Fitting an antibody to ribosomal protein bS16

The chosen site on small ribosomal subunit protein bS16, from Gammaproteobacteria, poses a mixed chemical problem. Aromatic and aliphatic side chains lie among charges of both signs, beside a glycine-rich loop with exposed backbone. A binder has to cover the greasy parts without stranding the polar ones.

Target sequence: MVTIRLSRGGSKKNPFYQIVVADIRSKRDGRYIERLGFYNPTAKGGEIPLRIDRERADYWISQGAQPTDRAKQLLKQAASEAVAA

Starting antibody Fv: VH: QVQLQESGPGLVKPSETLSLTCTVSGGSIRGYLWSWIRQPPGKGLEWIGYIIAGIMTEYNPSLKSRVTISVDTAKNQFSLNLNSVTAADTAVYYCARRSSLKDKDGRKITIIDVWGQGTPVTVSS VL: DIVMTQSPLSLPVTPGEPASMSCRSSQSLVYSNGRNLLDWYLQKPGQSPQLLIYLASNRASGVSDRFSGSGSGTNFTLKISRVEAEDVGVYYCMQHYTFTETFGPGTKVDIK

Backbone model:
Amino acid sequence: MVTIRLSRGGSKKNPFYQIVVADIRSKRDGRYIERLGFYNPTAKGGEIPLRIDRERADYWISQGAQPTDRAKQLLKQAASEAVAA
Amino acid sequence: QVQLQESGPGLVKPSETLSLTCTVSGGSIRGYLWSWIRQPPGKGLEWIGYIIAGIMTEYNPSLKSRVTISVDTAKNQFSLNLNSVTAADTAVYYCARRSSLKDKDGRKITIIDVWGQGTPVTVSS
Amino acid sequence: DIVMTQSPLSLPVTPGEPASMSCRSSQSLVYSNGRNLLDWYLQKPGQSPQLLIYLASNRASGVSDRFSGSGSGTNFTLKISRVEAEDVGVYYCMQHYTFTETFGPGTKVDIK
Repeated sequence: MVTIRLSRGGSKKNPFYQIVVADIRSKRDGRYIERLGFYNPTAKGGEIPLRIDRERADYWISQGAQPTDRAKQLLKQAASEAVAA
Repeated sequence: QVQLQESGPGLVKPSETLSLTCTVSGGSIRGYLWSWIRQPPGKGLEWIGYIIAGIMTEYNPSLKSRVTISVDTAKNQFSLNLNSVTAADTAVYYCARRSSLKDKDGRKITIIDVWGQGTPVTVSS
Repeated sequence: DIVMTQSPLSLPVTPGEPASMSCRSSQSLVYSNGRNLLDWYLQKPGQSPQLLIYLASNRASGVSDRFSGSGSGTNFTLKISRVEAEDVGVYYCMQHYTFTETFGPGTKVDIK
């Protein structure tokens, strides 16, 4: 019943993706339970492309949260890199 | 070369708001984690919080109810507001940048790579 | 939240001799890739802190090979193989395993 998914956030001129935990049954306003981090697909140079709180992500996965395919890819990327925290 | 400079009043009265600004020169404010860190006299470093412009803030839980960090992208600055100050808030305040770099294995890591020089703030009647 | 401790809090040293200090965390800092999200900073007298060691054991750019970091999980060590006068200052460990980052209390290194 709980998913880990991307939510488009940021400003009108610079879209970002927030990585969030949400109840899949909640239909109101795209509400989420917890923000786990962010993904900046246009990051360059020393800009931070990906940051995920692995402790909180692992907690929610241990409670049965189902990541979407896109969220799985980012969780795997963060797990193989030291940029997540 | 990126440089950070803190500015603001050095003396703040109790119960008032401490307001500091960090001016970023030699680089863009976009896409980095911009931190405030303080050091009370004779004590260690205390992380206050960080911001990435327009996206996310995180605050030290002990300060969260009183602190706001914000960005002014037009001025290439980020700021700290700390409400309802007491003598316990007397410290040197540093701004700092956390950035991504590749380590020797080619993997991306994050580090705090640039620090301001620090600005002393005294909270006193 | 993660509590960081350091020992000793004060470390008098003799130039030319080795020095060692430790950092401990209240929970494991081991990330899923096996790396420890623990950095070391040196604050020389009158200066801002500077990165010394990242991810427990990696020297930052420009840092002398006299400095080495080691440890994993909850226990970490910083060593100076031969102390020089320029090494005086306060050494802080810092965890960034969580988004709410935490510094240790510092180890003050002084010449005897």

All structures here are computer models, and all outcomes are predictions drawn from them, not measurements. Numbering runs sequentially along each chain. The antibody's chains are VH and VL, and each design is compared with the parent, the best design so far.

What does mutating VL tyrosine 97 to leucine do?

Result: The mutation is predicted to be tolerated, and the parent stays. Tyr97, in CDR-L3, rests against target Glu55, whereas leucine only grazes target Ala85. The ring's contact appears dispensable.

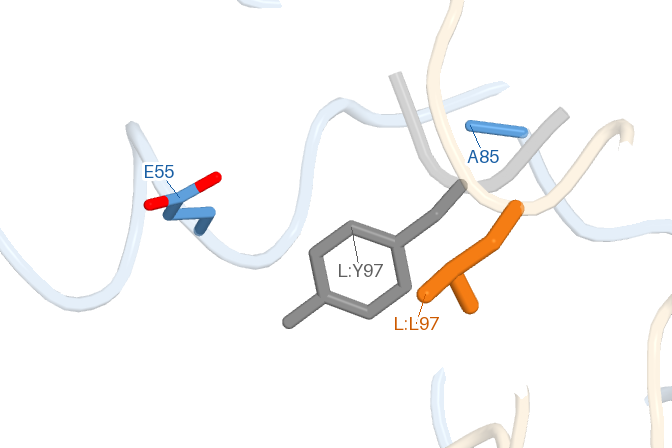
VL tyrosine 97 to leucine near target Glu55 and Ala85, with the old side chain gray, the new one orange and target residues blue. These views use one predicted model apiece and draw its polar contacts as dashes; some don't hold up in repeat predictions, and the text doesn't count them.

What if VH glycine 31 to isoleucine is paired with VH serine 99 to valine?

Result: Binding is predicted to weaken sharply, and both are dropped. Gly31, in CDR-H1, forms a backbone hydrogen bond with target Ile48, while Ser99 brushes Gly46 and Ile48 in the same target loop. The mutant cannot be placed reliably. Branched side chains may crowd this close approach, though either mutation could be responsible.

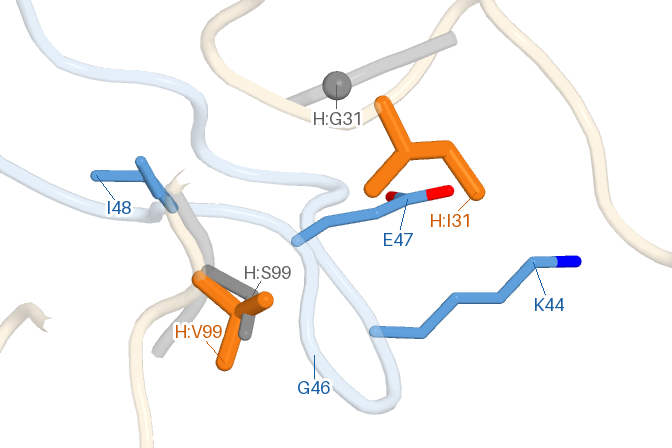
VH glycine 31 to isoleucine and serine 99 to valine, laid onto the parent's pose by target Gly46, Glu47 and Ile48.

How do VH serine 100 to tyrosine and VL tyrosine 31 to aspartate fare together?

Result: The pair is expected to reduce affinity and is set aside. In CDR-H3, Tyr100 keeps the backbone bond to target Gly46 and extends its packing to target Pro49. In CDR-L1, Asp31 gives up tyrosine's contacts with target Arg54 and Ala84. That loss may outweigh the added packing, but the effects are not separated.

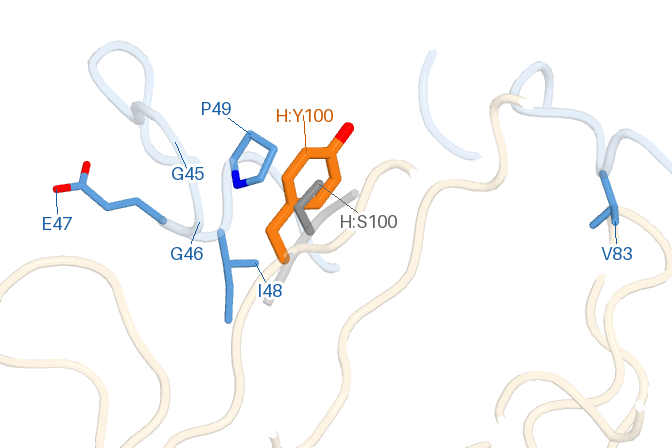
VH serine 100 to tyrosine beside target Gly46, Ile48 and Pro49.

What follows from VH arginine 98 to serine?

Result: This is predicted to diminish binding, so arginine stays. Arg98 lies close to target Arg51, an apparent repulsion that serine removes. But serine hardly reaches target Ile48, and VH Leu33 loses contact with target Arg51. The long side chain may support the packing around it.

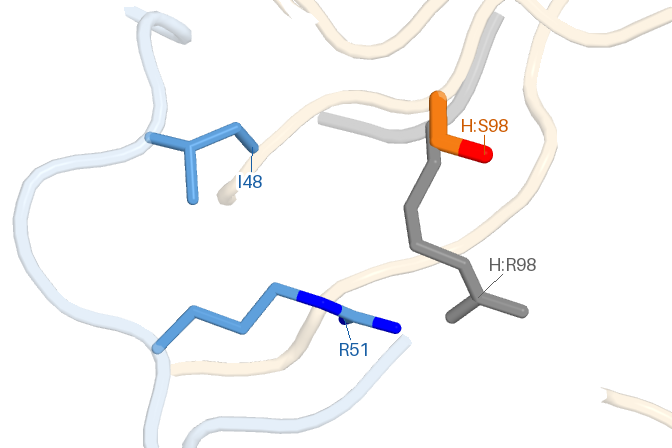
VH arginine 98 to serine near target Ile48 and Arg51.

And VH tyrosine 32 to asparagine?

Result: The mutation is predicted to be severely damaging and is discarded. Tyr32 lies against target Gly46 and Glu47, and with asparagine no dependable binding pose emerges. A broad ring probably covers this stretch of loop in a way a small amide cannot.

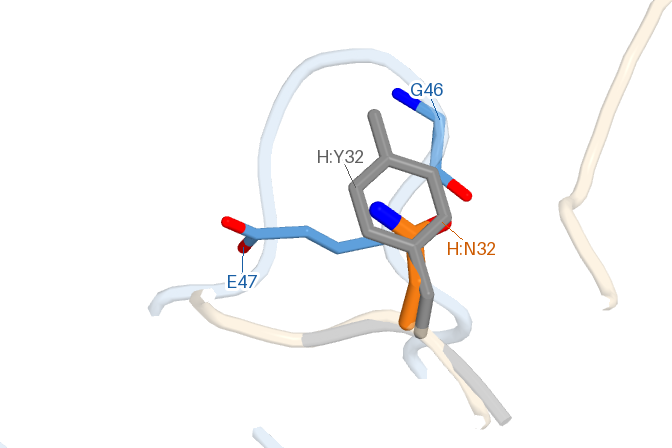
VH tyrosine 32 to asparagine beside target Gly46 and Glu47.

What about VL tyrosine 31 to histidine?

Result: Predicted affinity is essentially unchanged, as is the parent. Histidine trades target Arg54 and Ala84 for Ala79 and Ala85, while VH Arg30 picks up target Asn14 and Phe16. A smaller ring seems able to find substitute contacts.

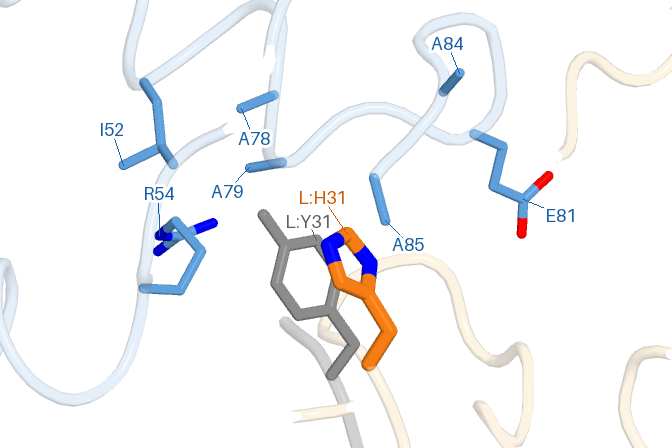
VL tyrosine 31 to histidine among target Arg54, Ala79, Ala84 and Ala85.

How does VH tyrosine 50 to phenylalanine compare?

Result: It is predicted to be tolerated, and Tyr50 remains. Removing this CDR-H2 hydroxyl ends a hydrogen bond to target Arg51 and most of the packing against it. Either these contribute little, or new contacts, such as VL Asn33 with target Ala79, compensate.

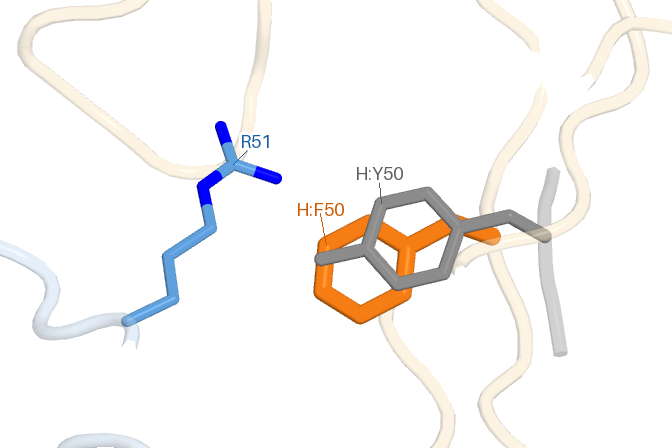
VH tyrosine 50 to phenylalanine beside target Arg51.

What happens with VH arginine 98 to asparagine?

Result: Affinity is expected to fall, and the parent stands. Asparagine removes the charge near target Arg51 but only skims target Ile48 and Ala85. Both short, neutral replacements fare worse than arginine, though the contacts do not clearly show why.

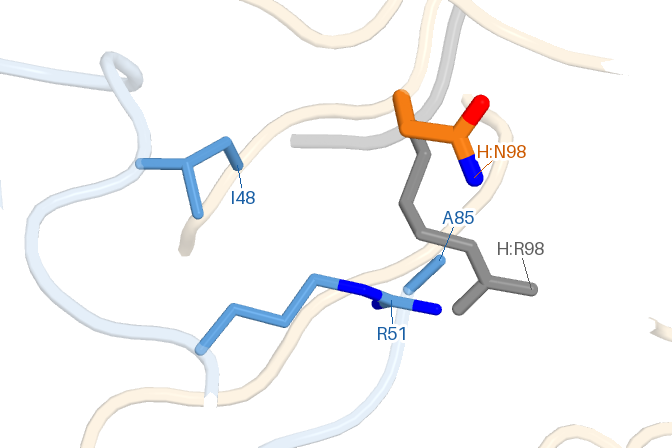
VH arginine 98 to asparagine near target Ile48, Arg51 and Ala85.

What does VH lysine 108 to isoleucine do?

Result: It is predicted to strengthen binding, and this design becomes the parent. Lys108, in CDR-H3, makes only glancing contact with target residues Glu81 to Val83. Isoleucine settles against target Pro49, whose nonpolar ring plausibly suits it. VH Ile52 and Ala53 also gain target Phe16, although VH Ile55 loses a backbone hydrogen bond to target Gln18.

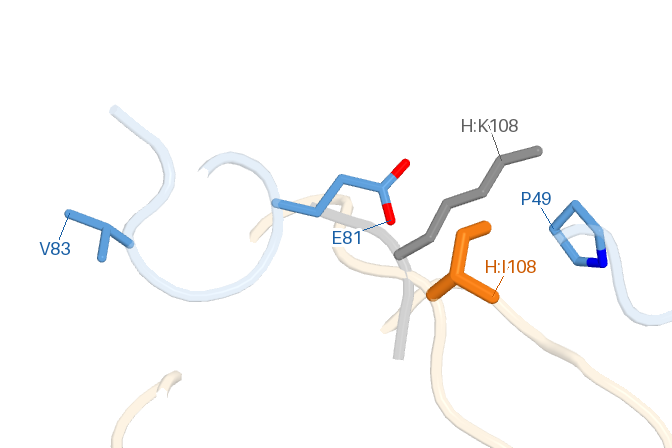
VH lysine 108 to isoleucine with target Pro49, Glu81 and Val83.

How does VL tyrosine 97 to histidine fare?

Result: The effect on binding is predicted to be neutral, so tyrosine stays. In this parent, Tyr97 both touches and hydrogen-bonds to target Glu55. Histidine keeps only the packing, suggesting that the bond adds little.

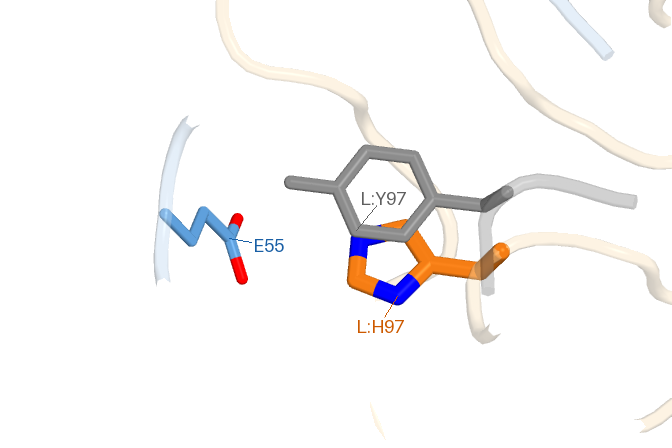
VL tyrosine 97 to histidine beside target Glu55.

What if VH serine 100 to asparagine comes with VL glutamine 27 to leucine?

Result: Together they are expected to reduce affinity greatly, and neither is kept. Asn100 retains the backbone bond to target Gly46 but loses the bonds from serine's hydroxyl to the backbone of target Gly46 and Glu47. VH Ile52 and Ala53 also leave target Phe16. VL Gln27 has only a faint contact with target Glu55 to lose, so position 100 is the likelier cause, though this is unproven.

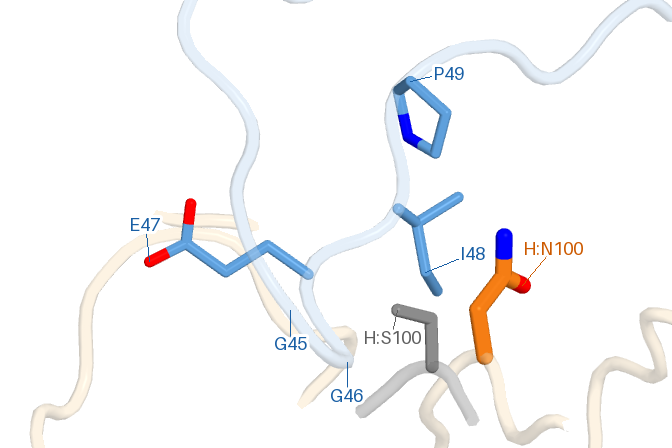
VH serine 100 to asparagine beside target Gly46, Glu47 and Ile48.

What about VH isoleucine 52 to tryptophan with VL asparagine 33 to methionine?

Result: The combination is predicted to weaken binding and is dropped. Trp52 keeps isoleucine's contacts with target Phe16 and Phe38 and adds target Asn40. Met33, like asparagine, scarcely meets the target. The contacts offer no clear explanation, and neither mutation can be singled out.

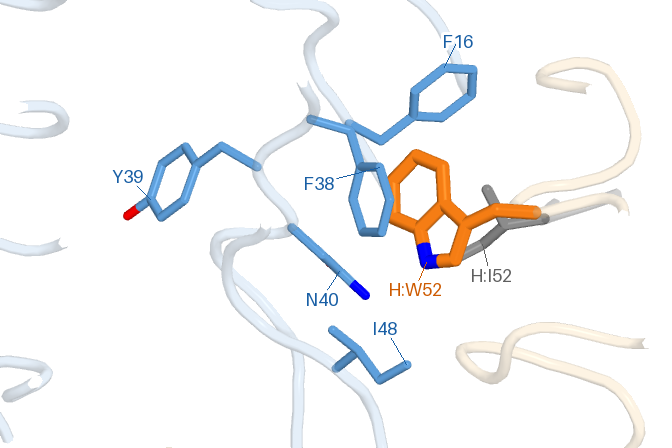
VH isoleucine 52 to tryptophan with target Phe16, Phe38 and Asn40.

What comes of VH glycine 31 to alanine?

Result: Alanine is predicted to be tolerated but does not displace glycine. The backbone bond to target Ile48 survives as nearby contacts shuffle. There appears to be room for a methyl group, which leaves open whether isoleucine would fit.

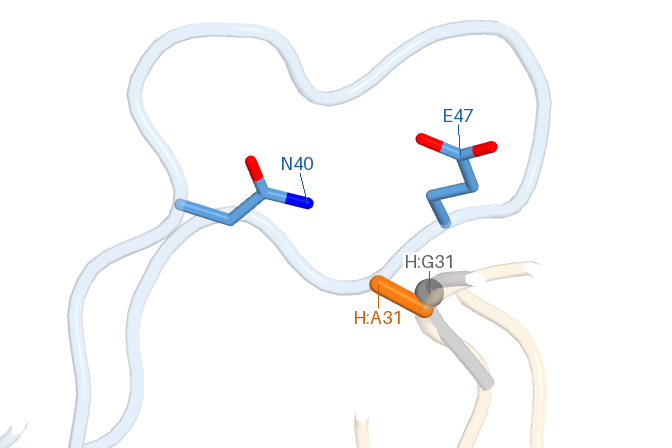
VH glycine 31 to alanine near target Asn40 and Glu47.

And VL phenylalanine 99 to leucine?

Result: This is expected to enhance affinity and is carried forward. In CDR-L3, leucine keeps the ring's contacts with target Leu36, Gly37, Arg51 and Asp53, losing only Ile52. Meanwhile VH Met56 gains target Phe16. A smaller hydrophobic group may let the antibody sit more comfortably against these strands.

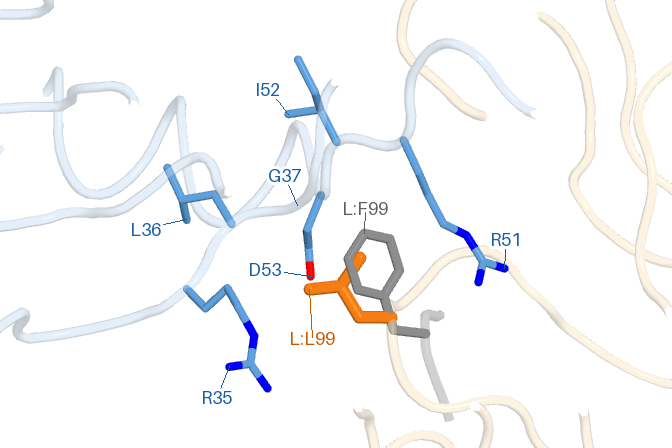
VL phenylalanine 99 to leucine among target Leu36, Gly37, Arg51, Ile52 and Asp53.

How do VH alanine 53 to asparagine and VL asparagine 33 to lysine fare together?

Result: The pair is predicted to boost binding, and both join the parent. VH Asn53 touches target Phe16 as alanine does, while VL Lys33 loses asparagine's light contact with target Ala78 and Ala79. Other VL hydrogen bonds rearrange: Gln27 and Ser32 lose theirs, while Tyr31, Tyr97 and Thr98 gain bonds to target Arg54, Glu55 and Arg51, respectively. The benefit may be indirect and cannot be assigned to either mutation.

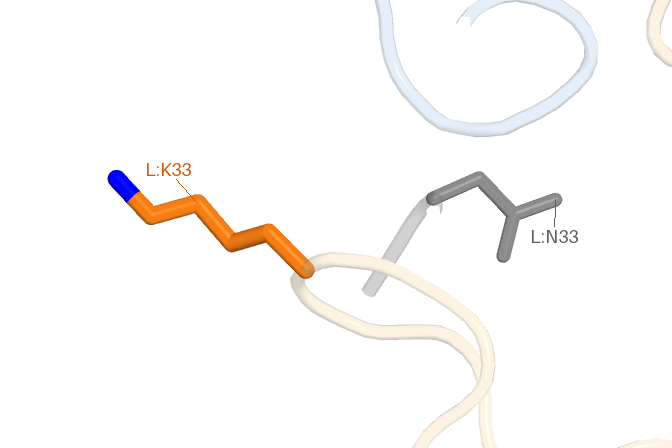
VL asparagine 33 to lysine, with the old binder laid onto the new pose and no target residue close enough to draw.

What follows from VH arginine 107 to lysine?

Result: Little change in affinity is expected, and arginine remains. Arg107 rests on target Glu81, whereas lysine keeps the positive charge but only brushes target Ser80 and Glu81. Close packing here seems optional.

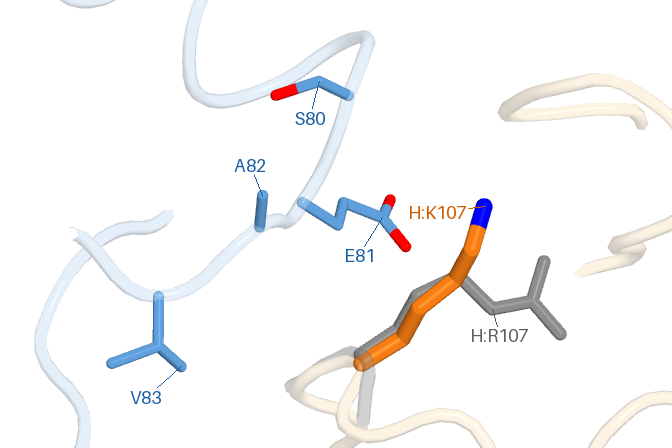
VH arginine 107 to lysine near target Ser80 and Glu81.

What does VL leucine 99 to aspartate do?

Result: It is predicted to diminish binding drastically, so leucine stays. Aspartate forms a salt bridge with target Arg51 and a backbone hydrogen bond to target Asp53, but abandons target Arg35, Leu36 and Gly37. VH Tyr50 also loses hold of target Arg51. The ion pair probably cannot repay the lost packing and the cost of stripping water from a carboxylate.

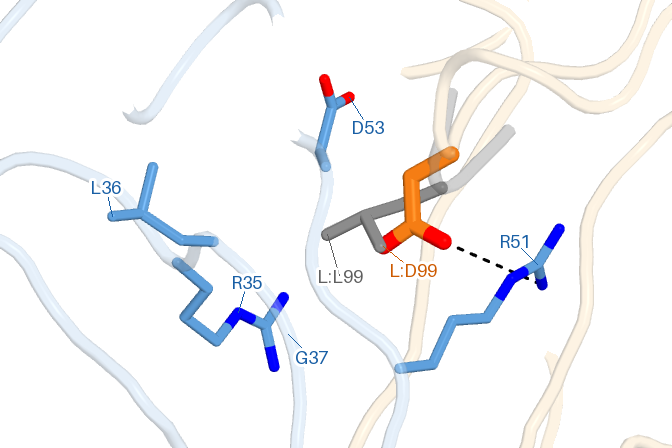
VL leucine 99 to aspartate among target Arg35, Leu36, Gly37, Arg51 and Asp53.

What happens with VL tyrosine 97 to glutamine?

Result: Glutamine is predicted to be tolerated, leaving the parent in place. Tyrosine's packing on target Asp53 and Glu55 fades, and its bond to the Glu55 backbone disappears. As with leucine and histidine, the position appears permissive.

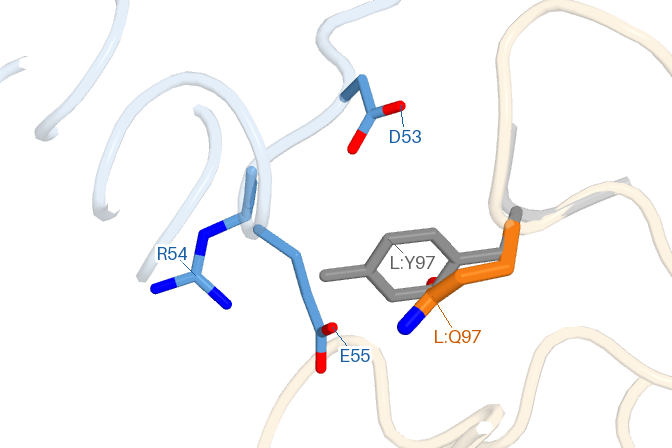
VL tyrosine 97 to glutamine near target Asp53 and Glu55.

The best design overall carries VH lysine 108 to isoleucine, VH alanine 53 to asparagine, VL phenylalanine 99 to leucine and VL asparagine 33 to lysine. It is predicted to bind far more strongly than the start, with a confidently modelled interface.

Final sequence: VH: QVQLQESGPGLVKPSETLSLTCTVSGGSIRGYLWSWIRQPPGKGLEWIGYIINGIMTEYNPSLKSRVTISVDTAKNQFSLNLNSVTAADTAVYYCARRSSLKDKDGRIITIIDVWGQGTPVTVSS VL: DIVMTQSPLSLPVTPGEPASMSCRSSQSLVYSKGRNLLDWYLQKPGQSPQLLIYLASNRASGVSDRFSGSGSGTNFTLKISRVEAEDVGVYYCMQHYTLTETFGPGTKVDIK

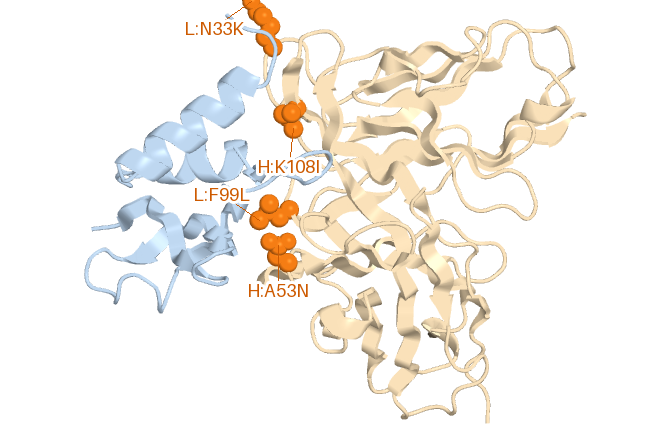
The final complex, with the target pale blue, the binder pale orange and the side chains that differ from the start as orange spheres.

What does this target want? Along its loop from Gly46 to Pro49, the predictions favor an aromatic ring at VH 32, isoleucine over lysine at VH 108, and glycine or alanine at VH 31 making a backbone hydrogen bond. Serine is the safer choice at VH 100, although its larger replacements appear only in paired mutations.

On the strands, the predictions favor a compact hydrophobic residue at VL 99, against target Leu36, Gly37 and Arg51. In the final model, VH Leu33, Ile52, Ile55 and Met56 cover the patch formed by target Phe16 and Phe38, while VH Glu58 and VL Glu101 pair with target Arg35 and Arg51, respectively. None of these is tested alone. VL 97 accepts varied side chains, and VL 31, VH 50 and VH 107 accept conservative swaps.

The predictions argue against swapping the VH 32 ring for a small polar group, trading VL 99 packing for a salt bridge, or shortening VH Arg98 just because it sits near another positive charge.